# Nanobody replacements against a bacterial HicA-family addiction module toxin

Target, the HicA-family toxin: MSQRLPALNAREVERALAALGFEFHHQEGSHAVYKRAMDGKRIVVAKHGARSIPRGTLRAIIRQTGAPVEEFIANAR

Starting nanobody, numbered sequentially rather than by an antibody scheme: QVQLVESGGGLVQPGRSLRLSCAASGYTGIISLMAWYRQAPGKQRELVASILSAGNASYADSVKGRFTISRDNGKNTVYLQMNSLKPEDTAVYYCNVPATSYWGQGTQVTVSS

Predicted structure:
Amino acid sequence: MSQRLPALNAREVERALAALGFEFHHQEGSHAVYKRAMDGKRIVVAKHGARSIPRGTLRAIIRQTGAPVEEFIANAR
Amino acid sequence: QVQLVESGGGLVQPGRSLRLSCAASGYTGIISLMAWYRQAPGKQRELVASILSAGNASYADSVKGRFTISRDNGKNTVYLQMNSLKPEDTAVYYCNVPATSYWGQGTQVTVSS
């Protein structure tokens, strides 16, 4: 069963990414690129102020990390 | 408030094995990534191995096939099984939660004939 996703902003997503081993690599305009050395995964986060990240985008980010949804959310808070 | 305590270091002959442990306390929630680093005299600290809560592990090339990282999520404890030890593995080994500034005090591993 899928879990309902909360609203998360870019700062919260970046906190979870850091906890999962992703490090900021570089900025491309309004997009921040994160990389994880252990498996070479790359995640891009679009930053448009403090707005919540669209839930479809958030779901894709979480899937790319390979982490359980609950673990990602716990790290974001 | 997070505390990391390493143990299991010692003096061993080349070709022998050691198992390091690191217990994390004071942490609330899930520790997603845990890692072992080492620092030899006169060198910079280097990543040795890391492991995610799901068990996915990564290793420095110099230790692949000889070292195995594992963890017990119920105890927030990470382990490093070090087989076929070489003099080049001599270092202080540190446990770290990479998303934080928390480090243990380290445990000395010396491999010498």

All structures here were predicted, and every binding outcome was computed from them rather than measured.

## Ala57Thr

Ala57, in the nanobody's CDR2, only grazed the target's Met38. The Ala57Thr change was predicted to be neutral for binding, so the starting sequence remained the working design. Threonine made no lasting contact, suggesting that the original touch contributed little.

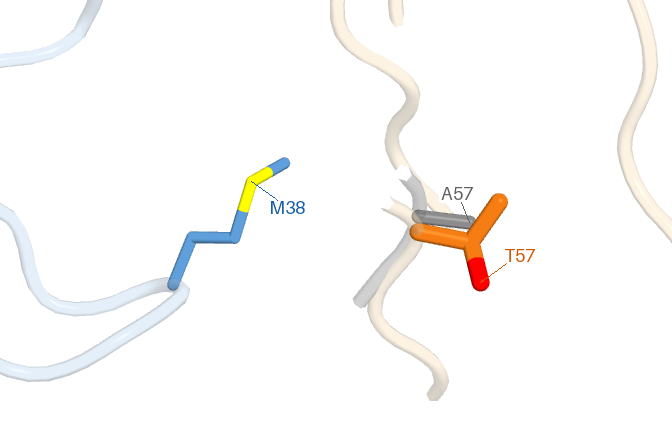
Ala57Thr beside Met38, with the old side chain in gray, the new one in orange and target residues in blue. Throughout, dashed lines are the polar contacts of just the one model drawn; the discussion ignores those that don't recur across predictions.

## Leu52Trp

Leu52 in CDR2 rested against target Met38. Engineered into the working design, Leu52Trp loosened predicted binding and was dropped. The mutant had no reliable docked arrangement, perhaps because the rigid indole could not fit where leucine had.

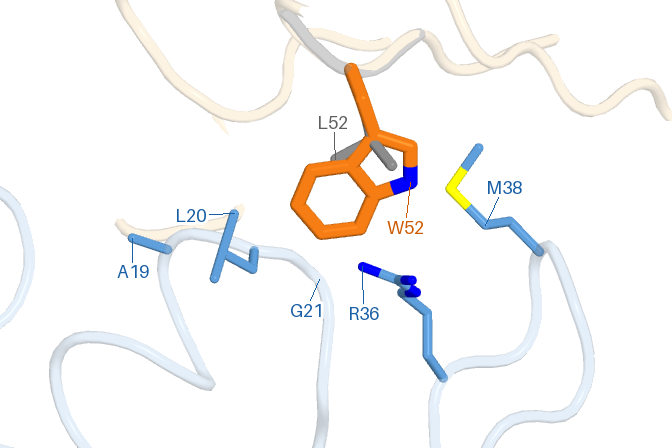
Leu52Trp laid onto the earlier pose, near target Ala19, Leu20, Gly21, Arg36 and Met38.

## Leu33Val

Leu33 in CDR1 brushed target Ala19, Leu20, Gly21 and Met38. In the Leu33Val mutant, predicted recognition was far poorer than in the working design. No convincing complex emerged. Valine is hydrophobic too, but shorter and branched nearer the backbone, so it probably fell short of this nonpolar patch.

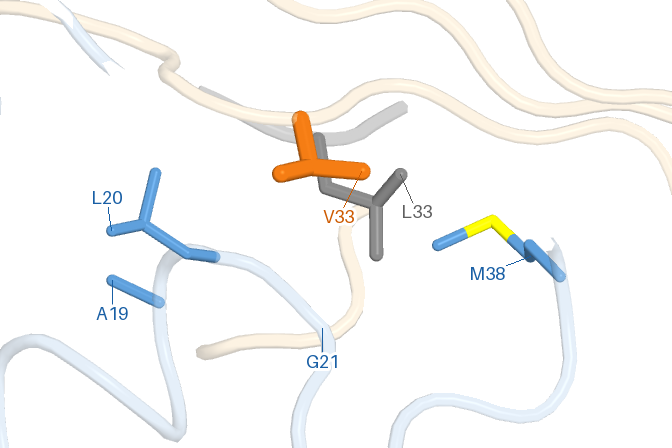
Leu33Val with target Ala19, Leu20, Gly21 and Met38.

## Leu33Ser

The same lightly touching leucine next became serine. Against the working design, this mutant computed as much worse, again without a dependable pose. Serine gives up both length and hydrophobicity, which fits the idea that this position needs nonpolar reach.

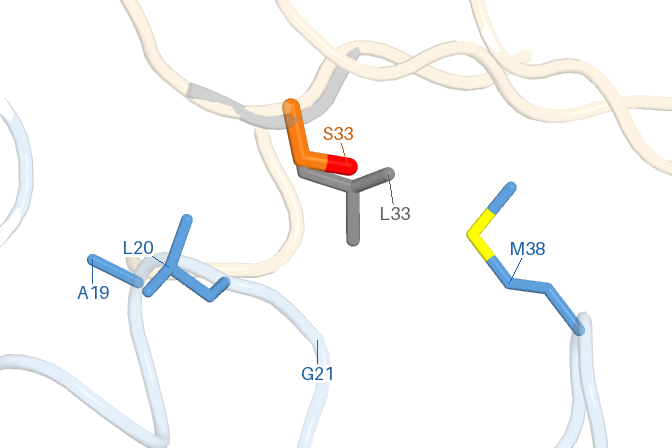
Leu33Ser superimposed on the earlier pose, facing target Ala19, Leu20, Gly21 and Met38.

## Ile30His/Ala57Trp/Ser58Met

Ile30 in CDR1 lay against target Glu71, while in CDR2 Ala57 skimmed target Met38 and Ser58 leaned on it. Together, the replacements were predicted to be strongly unfavorable. The mutant could not be placed with confidence. Added bulk beside Met38 was a plausible cause, but no single replacement could be blamed.

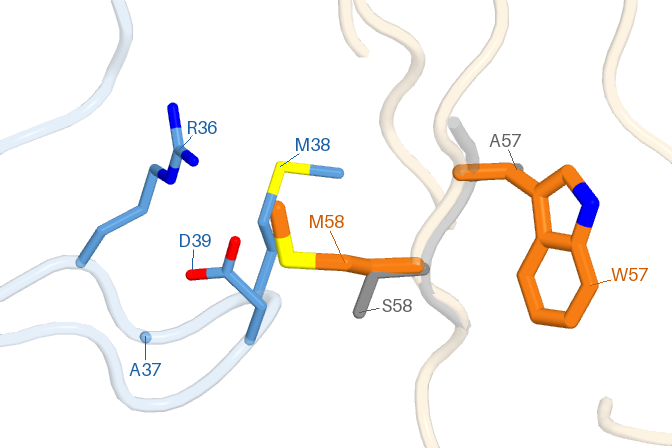
Ser58Met and Ala57Trp laid onto the earlier pose, beside target Arg36, Ala37, Met38 and Asp39.

## Ser32Leu

Ser32 in CDR1 hydrogen-bonded to the target's helical Glu71 and Asn75 and sat against its Leu20. The Ser32Leu change badly hurt predicted binding, leaving no trustworthy pose. Leucine has no hydroxyl and takes more room, so it likely cost the hydrogen bonds and crowded the site.

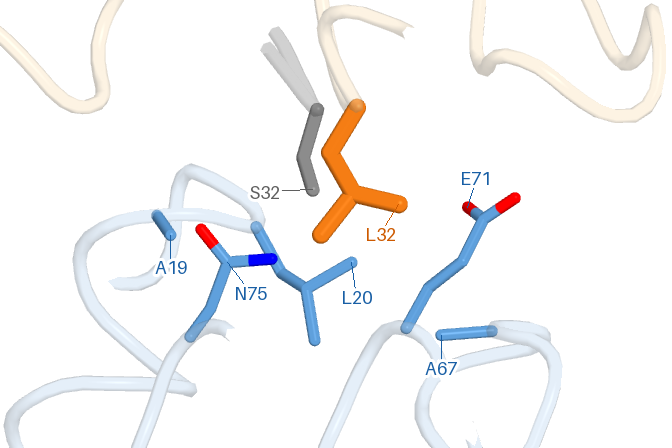
Ser32Leu among target Ala19, Leu20, Ala67, Glu71 and Asn75.

## Ser58Tyr

The nanobody's Ser58 lay against target Met38. Introduced into the working design, Ser58Tyr weakened modelled binding, and the docking became uncertain. Aromatic rings often pair well with methionine, but there may have been no space for one here.

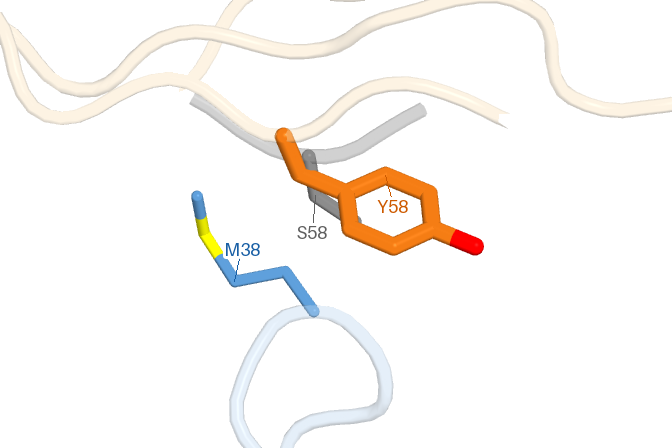
Ser58Tyr next to target Met38.

## Ser58Arg

Arginine then replaced that same serine beside target Met38. Predicted recognition was much poorer than in the working design, with no well-defined complex. Charge may have contributed, but size was the simpler explanation, since tyrosine had also lost ground.

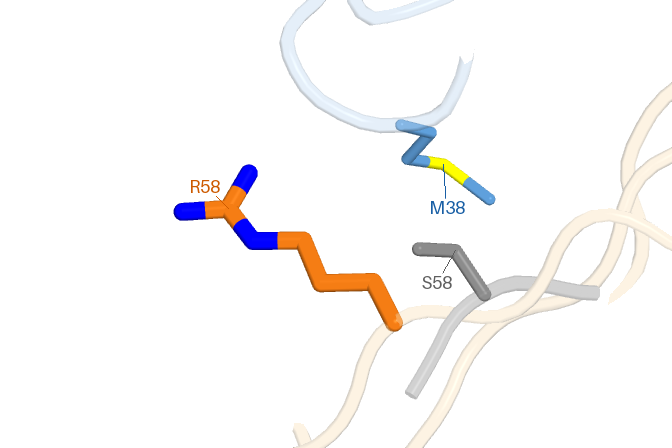
Ser58Arg next to target Met38.

## Leu33Met/Ala54Val/Ser58Gly

Leu33 had only light contacts with target Ala19, Leu20, Gly21 and Met38; Ala54 in CDR2 had no steady partner; and Ser58 rested on Met38. The triple mutant computed as better and became the working design.

Met33 now packed against target Leu20, Gly21 and Met38, Val54 settled on target Pro68, and Gly58 only brushed Met38. Flexible methionine probably filled its patch more fully, valine added nonpolar surface, and glycine may have eased crowding. This mutant alone could not apportion the credit.

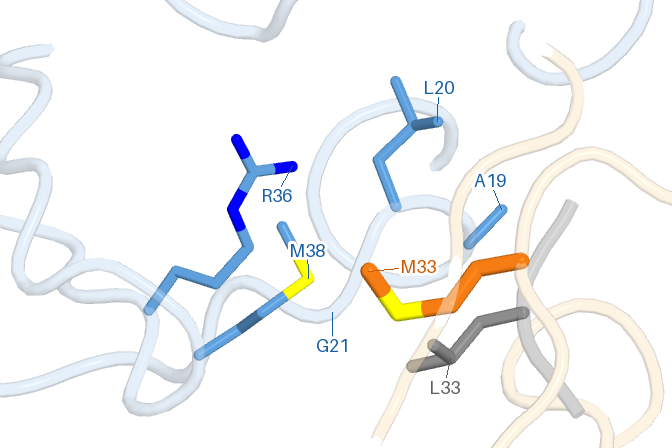
Leu33Met with target Ala19, Leu20, Gly21, Arg36 and Met38.

## Leu52His

In this new background, Leu52 still packed against target Met38. Leu52His was predicted to be highly unfavorable, and no credible pose was found. With both histidine and tryptophan faring worse, the site appeared to prefer an aliphatic side chain to a flat ring.

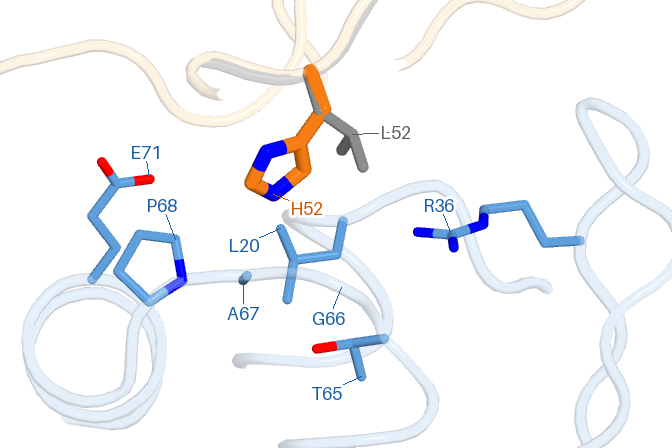
Leu52His overlaid on the earlier pose, near target Leu20, Arg36, Thr65, Gly66, Pro68 and Glu71.

## Gly58Ser

This replacement restored the original serine where Gly58 grazed target Met38. The change hurt predicted binding severely, so glycine stayed.

Ser58 packed on Met38 and even hydrogen-bonded to its backbone, but the nanobody's Met33 lost its packing on target Gly21. Even a small side chain may have nudged the partners out of their best fit. Glycine therefore mattered in this background, and an extra hydrogen bond was no guarantee of improvement.

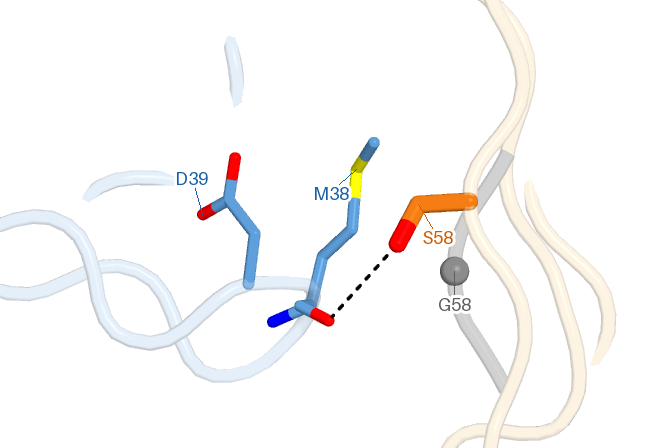
Gly58Ser beside target Met38 and Asp39.

## Ile51Val

Ile51 in CDR2 made only glancing contact with target Met38. Built into the working design, Ile51Val preserved predicted binding but was not carried forward. Valine had no steady target contact, so the touch was apparently dispensable.

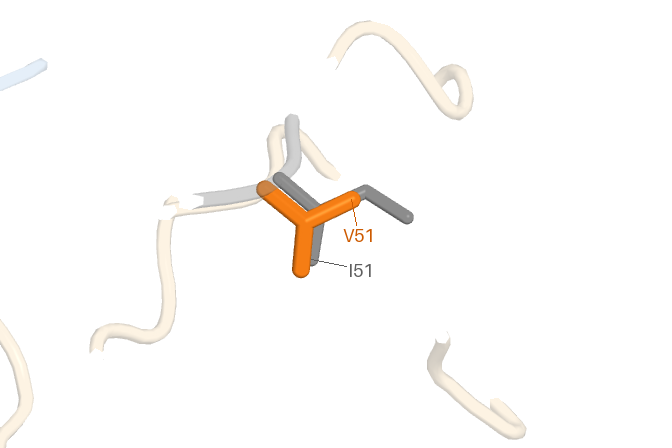
Ile51Val, with no target residue close enough to be drawn.

## Pro98Trp

Pro98 in CDR3 lightly touched target Ala18, Ala19 and Gly21. In the Pro98Trp mutant, modelled recognition fell far below that of the working design, and the pose was unreliable. Tryptophan may have been too large for this surface, or the loop may have needed proline's rigidity.

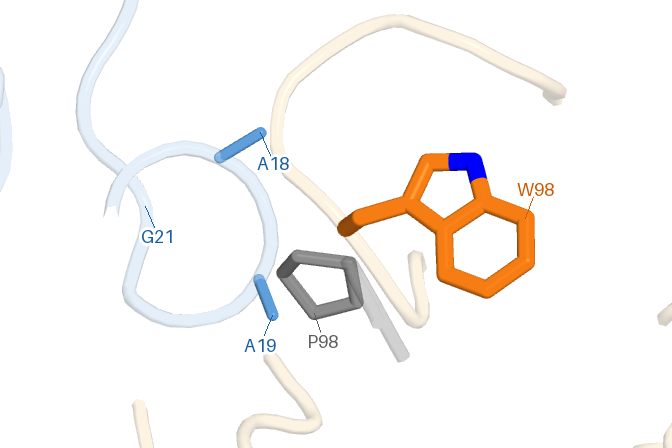
Pro98Trp facing target Ala18, Ala19 and Gly21.

## Ile30Leu/Ile31Phe/Val54Ser

Ile30 rested on target Glu71, its CDR1 neighbor Ile31 had no steady partner, and Val54 packed on target Pro68. The combination computed as far worse than the working design.

Neither Leu30 nor Phe31 held a target contact, Ser54 merely brushed target Gly66, and the nanobody's Ala99 came off target Ala19. Lost packing at several points probably explained the drop, though the three effects could not be separated.

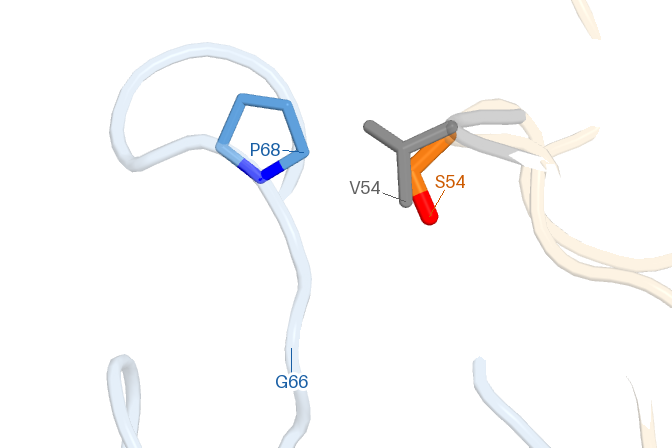
Val54Ser near target Gly66 and Pro68.

## Asn56Thr

Asn56 in CDR2 sat at the fringe of target Met38. Asn56Thr was predicted to be favorable and joined the working design. Threonine's own contact was just as faint, but nearby Leu52 gained packing on target Gly66. The benefit may have been indirect, with the beta-branched residue adjusting the shape of CDR2.

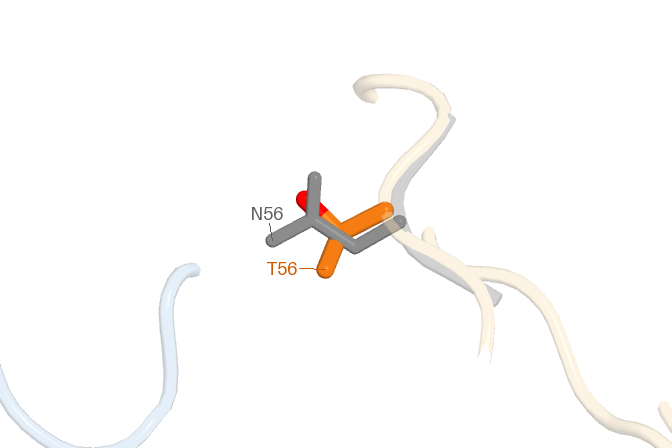
Asn56Thr, with no target residue near enough to show.

## Ser50Arg

Ser50 in CDR2 lay snugly against target Met38. The Ser50Arg change greatly hurt predicted binding and gave no dependable complex. As at position 58, a long, charged side chain probably could not be accommodated next to that methionine.

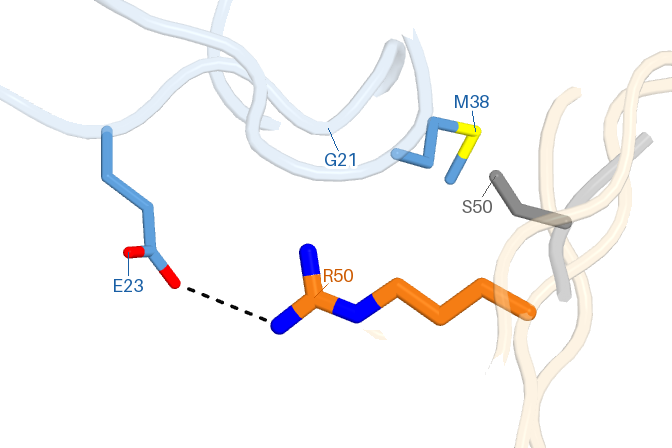
Ser50Arg with target Gly21, Glu23 and Met38.

## Thr100Gly

Thr100 in CDR3 had no steady contact with the target. Engineered into the working design, Thr100Gly tightened predicted binding and was kept. Glycine made no lasting contact either, but the nanobody's Pro98 now packed on target Ala19. Greater backbone freedom may have let CDR3 settle against the helix.

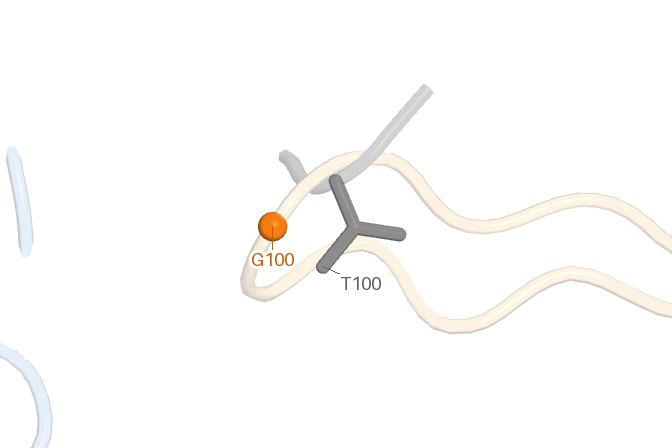
Thr100Gly, with no target residue within drawing range.

## Ser32Arg

Ser32 was still hydrogen-bonded to target Glu71 and Asn75. In the Ser32Arg mutant, predicted recognition was far poorer, and no convincing pose remained. Arginine could in principle pair with the glutamate, but its failure alongside leucine's suggested that the site needs something small as well as polar.

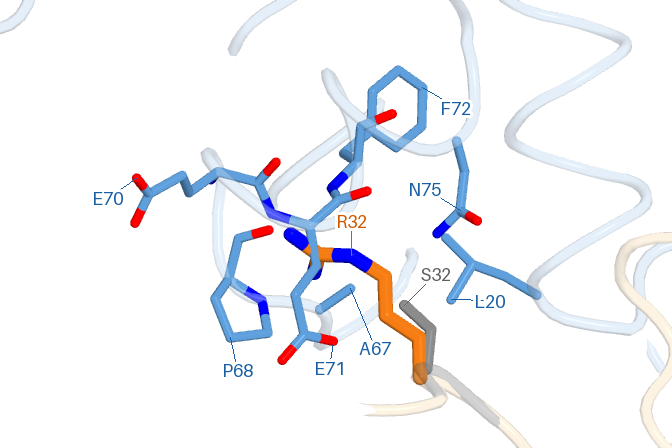
Ser32Arg laid onto the earlier pose, near target Leu20, Pro68, Glu70, Glu71, Phe72 and Asn75.

## The final design

The best design overall carried Leu33Met/Ala54Val/Asn56Thr/Ser58Gly/Thr100Gly. It was predicted to bind far better than the starting nanobody, with a confidently modelled interface.

Final sequence: QVQLVESGGGLVQPGRSLRLSCAASGYTGIISMMAWYRQAPGKQRELVASILSVGTAGYADSVKGRFTISRDNGKNTVYLQMNSLKPEDTAVYYCNVPAGSYWGQGTQVTVSS

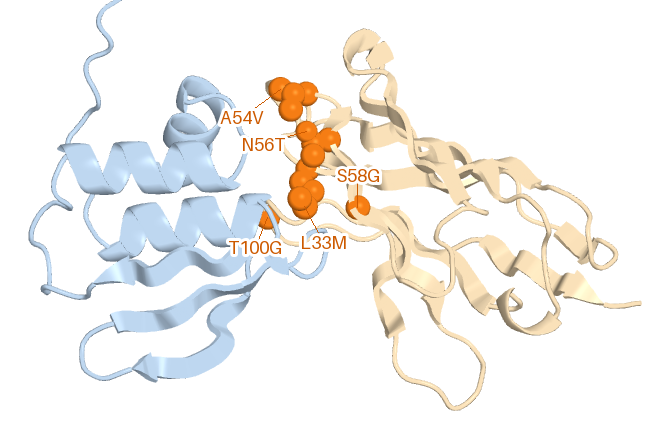
The whole final complex, with the target in pale blue, the nanobody in pale orange and the side chains that differ from the start as orange spheres.

## What this target wants from a binder

The predictions favored close nonpolar packing around the target's Met38 loop. The nanobody's Met33, Ser50 and Leu52 all lay against Met38, with Met33 also reaching target Leu20 and Leu52 reaching target Gly66. Position 33 suited a long hydrophobic side chain, 50 a small one and 52 an aliphatic one. Further out, Val54 covered target Pro68, framework Leu47 met target Ala37, and Pro98 and Ala99 rested on target Ala19.

The polar anchor came from two nanobody serines: Ser32 hydrogen-bonded to target Glu71 and Asn75, and Ser53 to Glu71, although position 53 was never varied. The models also preferred glycine at nanobody positions 58 and 100 and threonine at 56, probably because these helped other residues seat properly.

The predictions argued against larger side chains at nanobody positions 32, 50, 58 and 98, aromatic rings at 52, and shorter side chains at 33. Conservative replacements at 51 and 57 made little difference.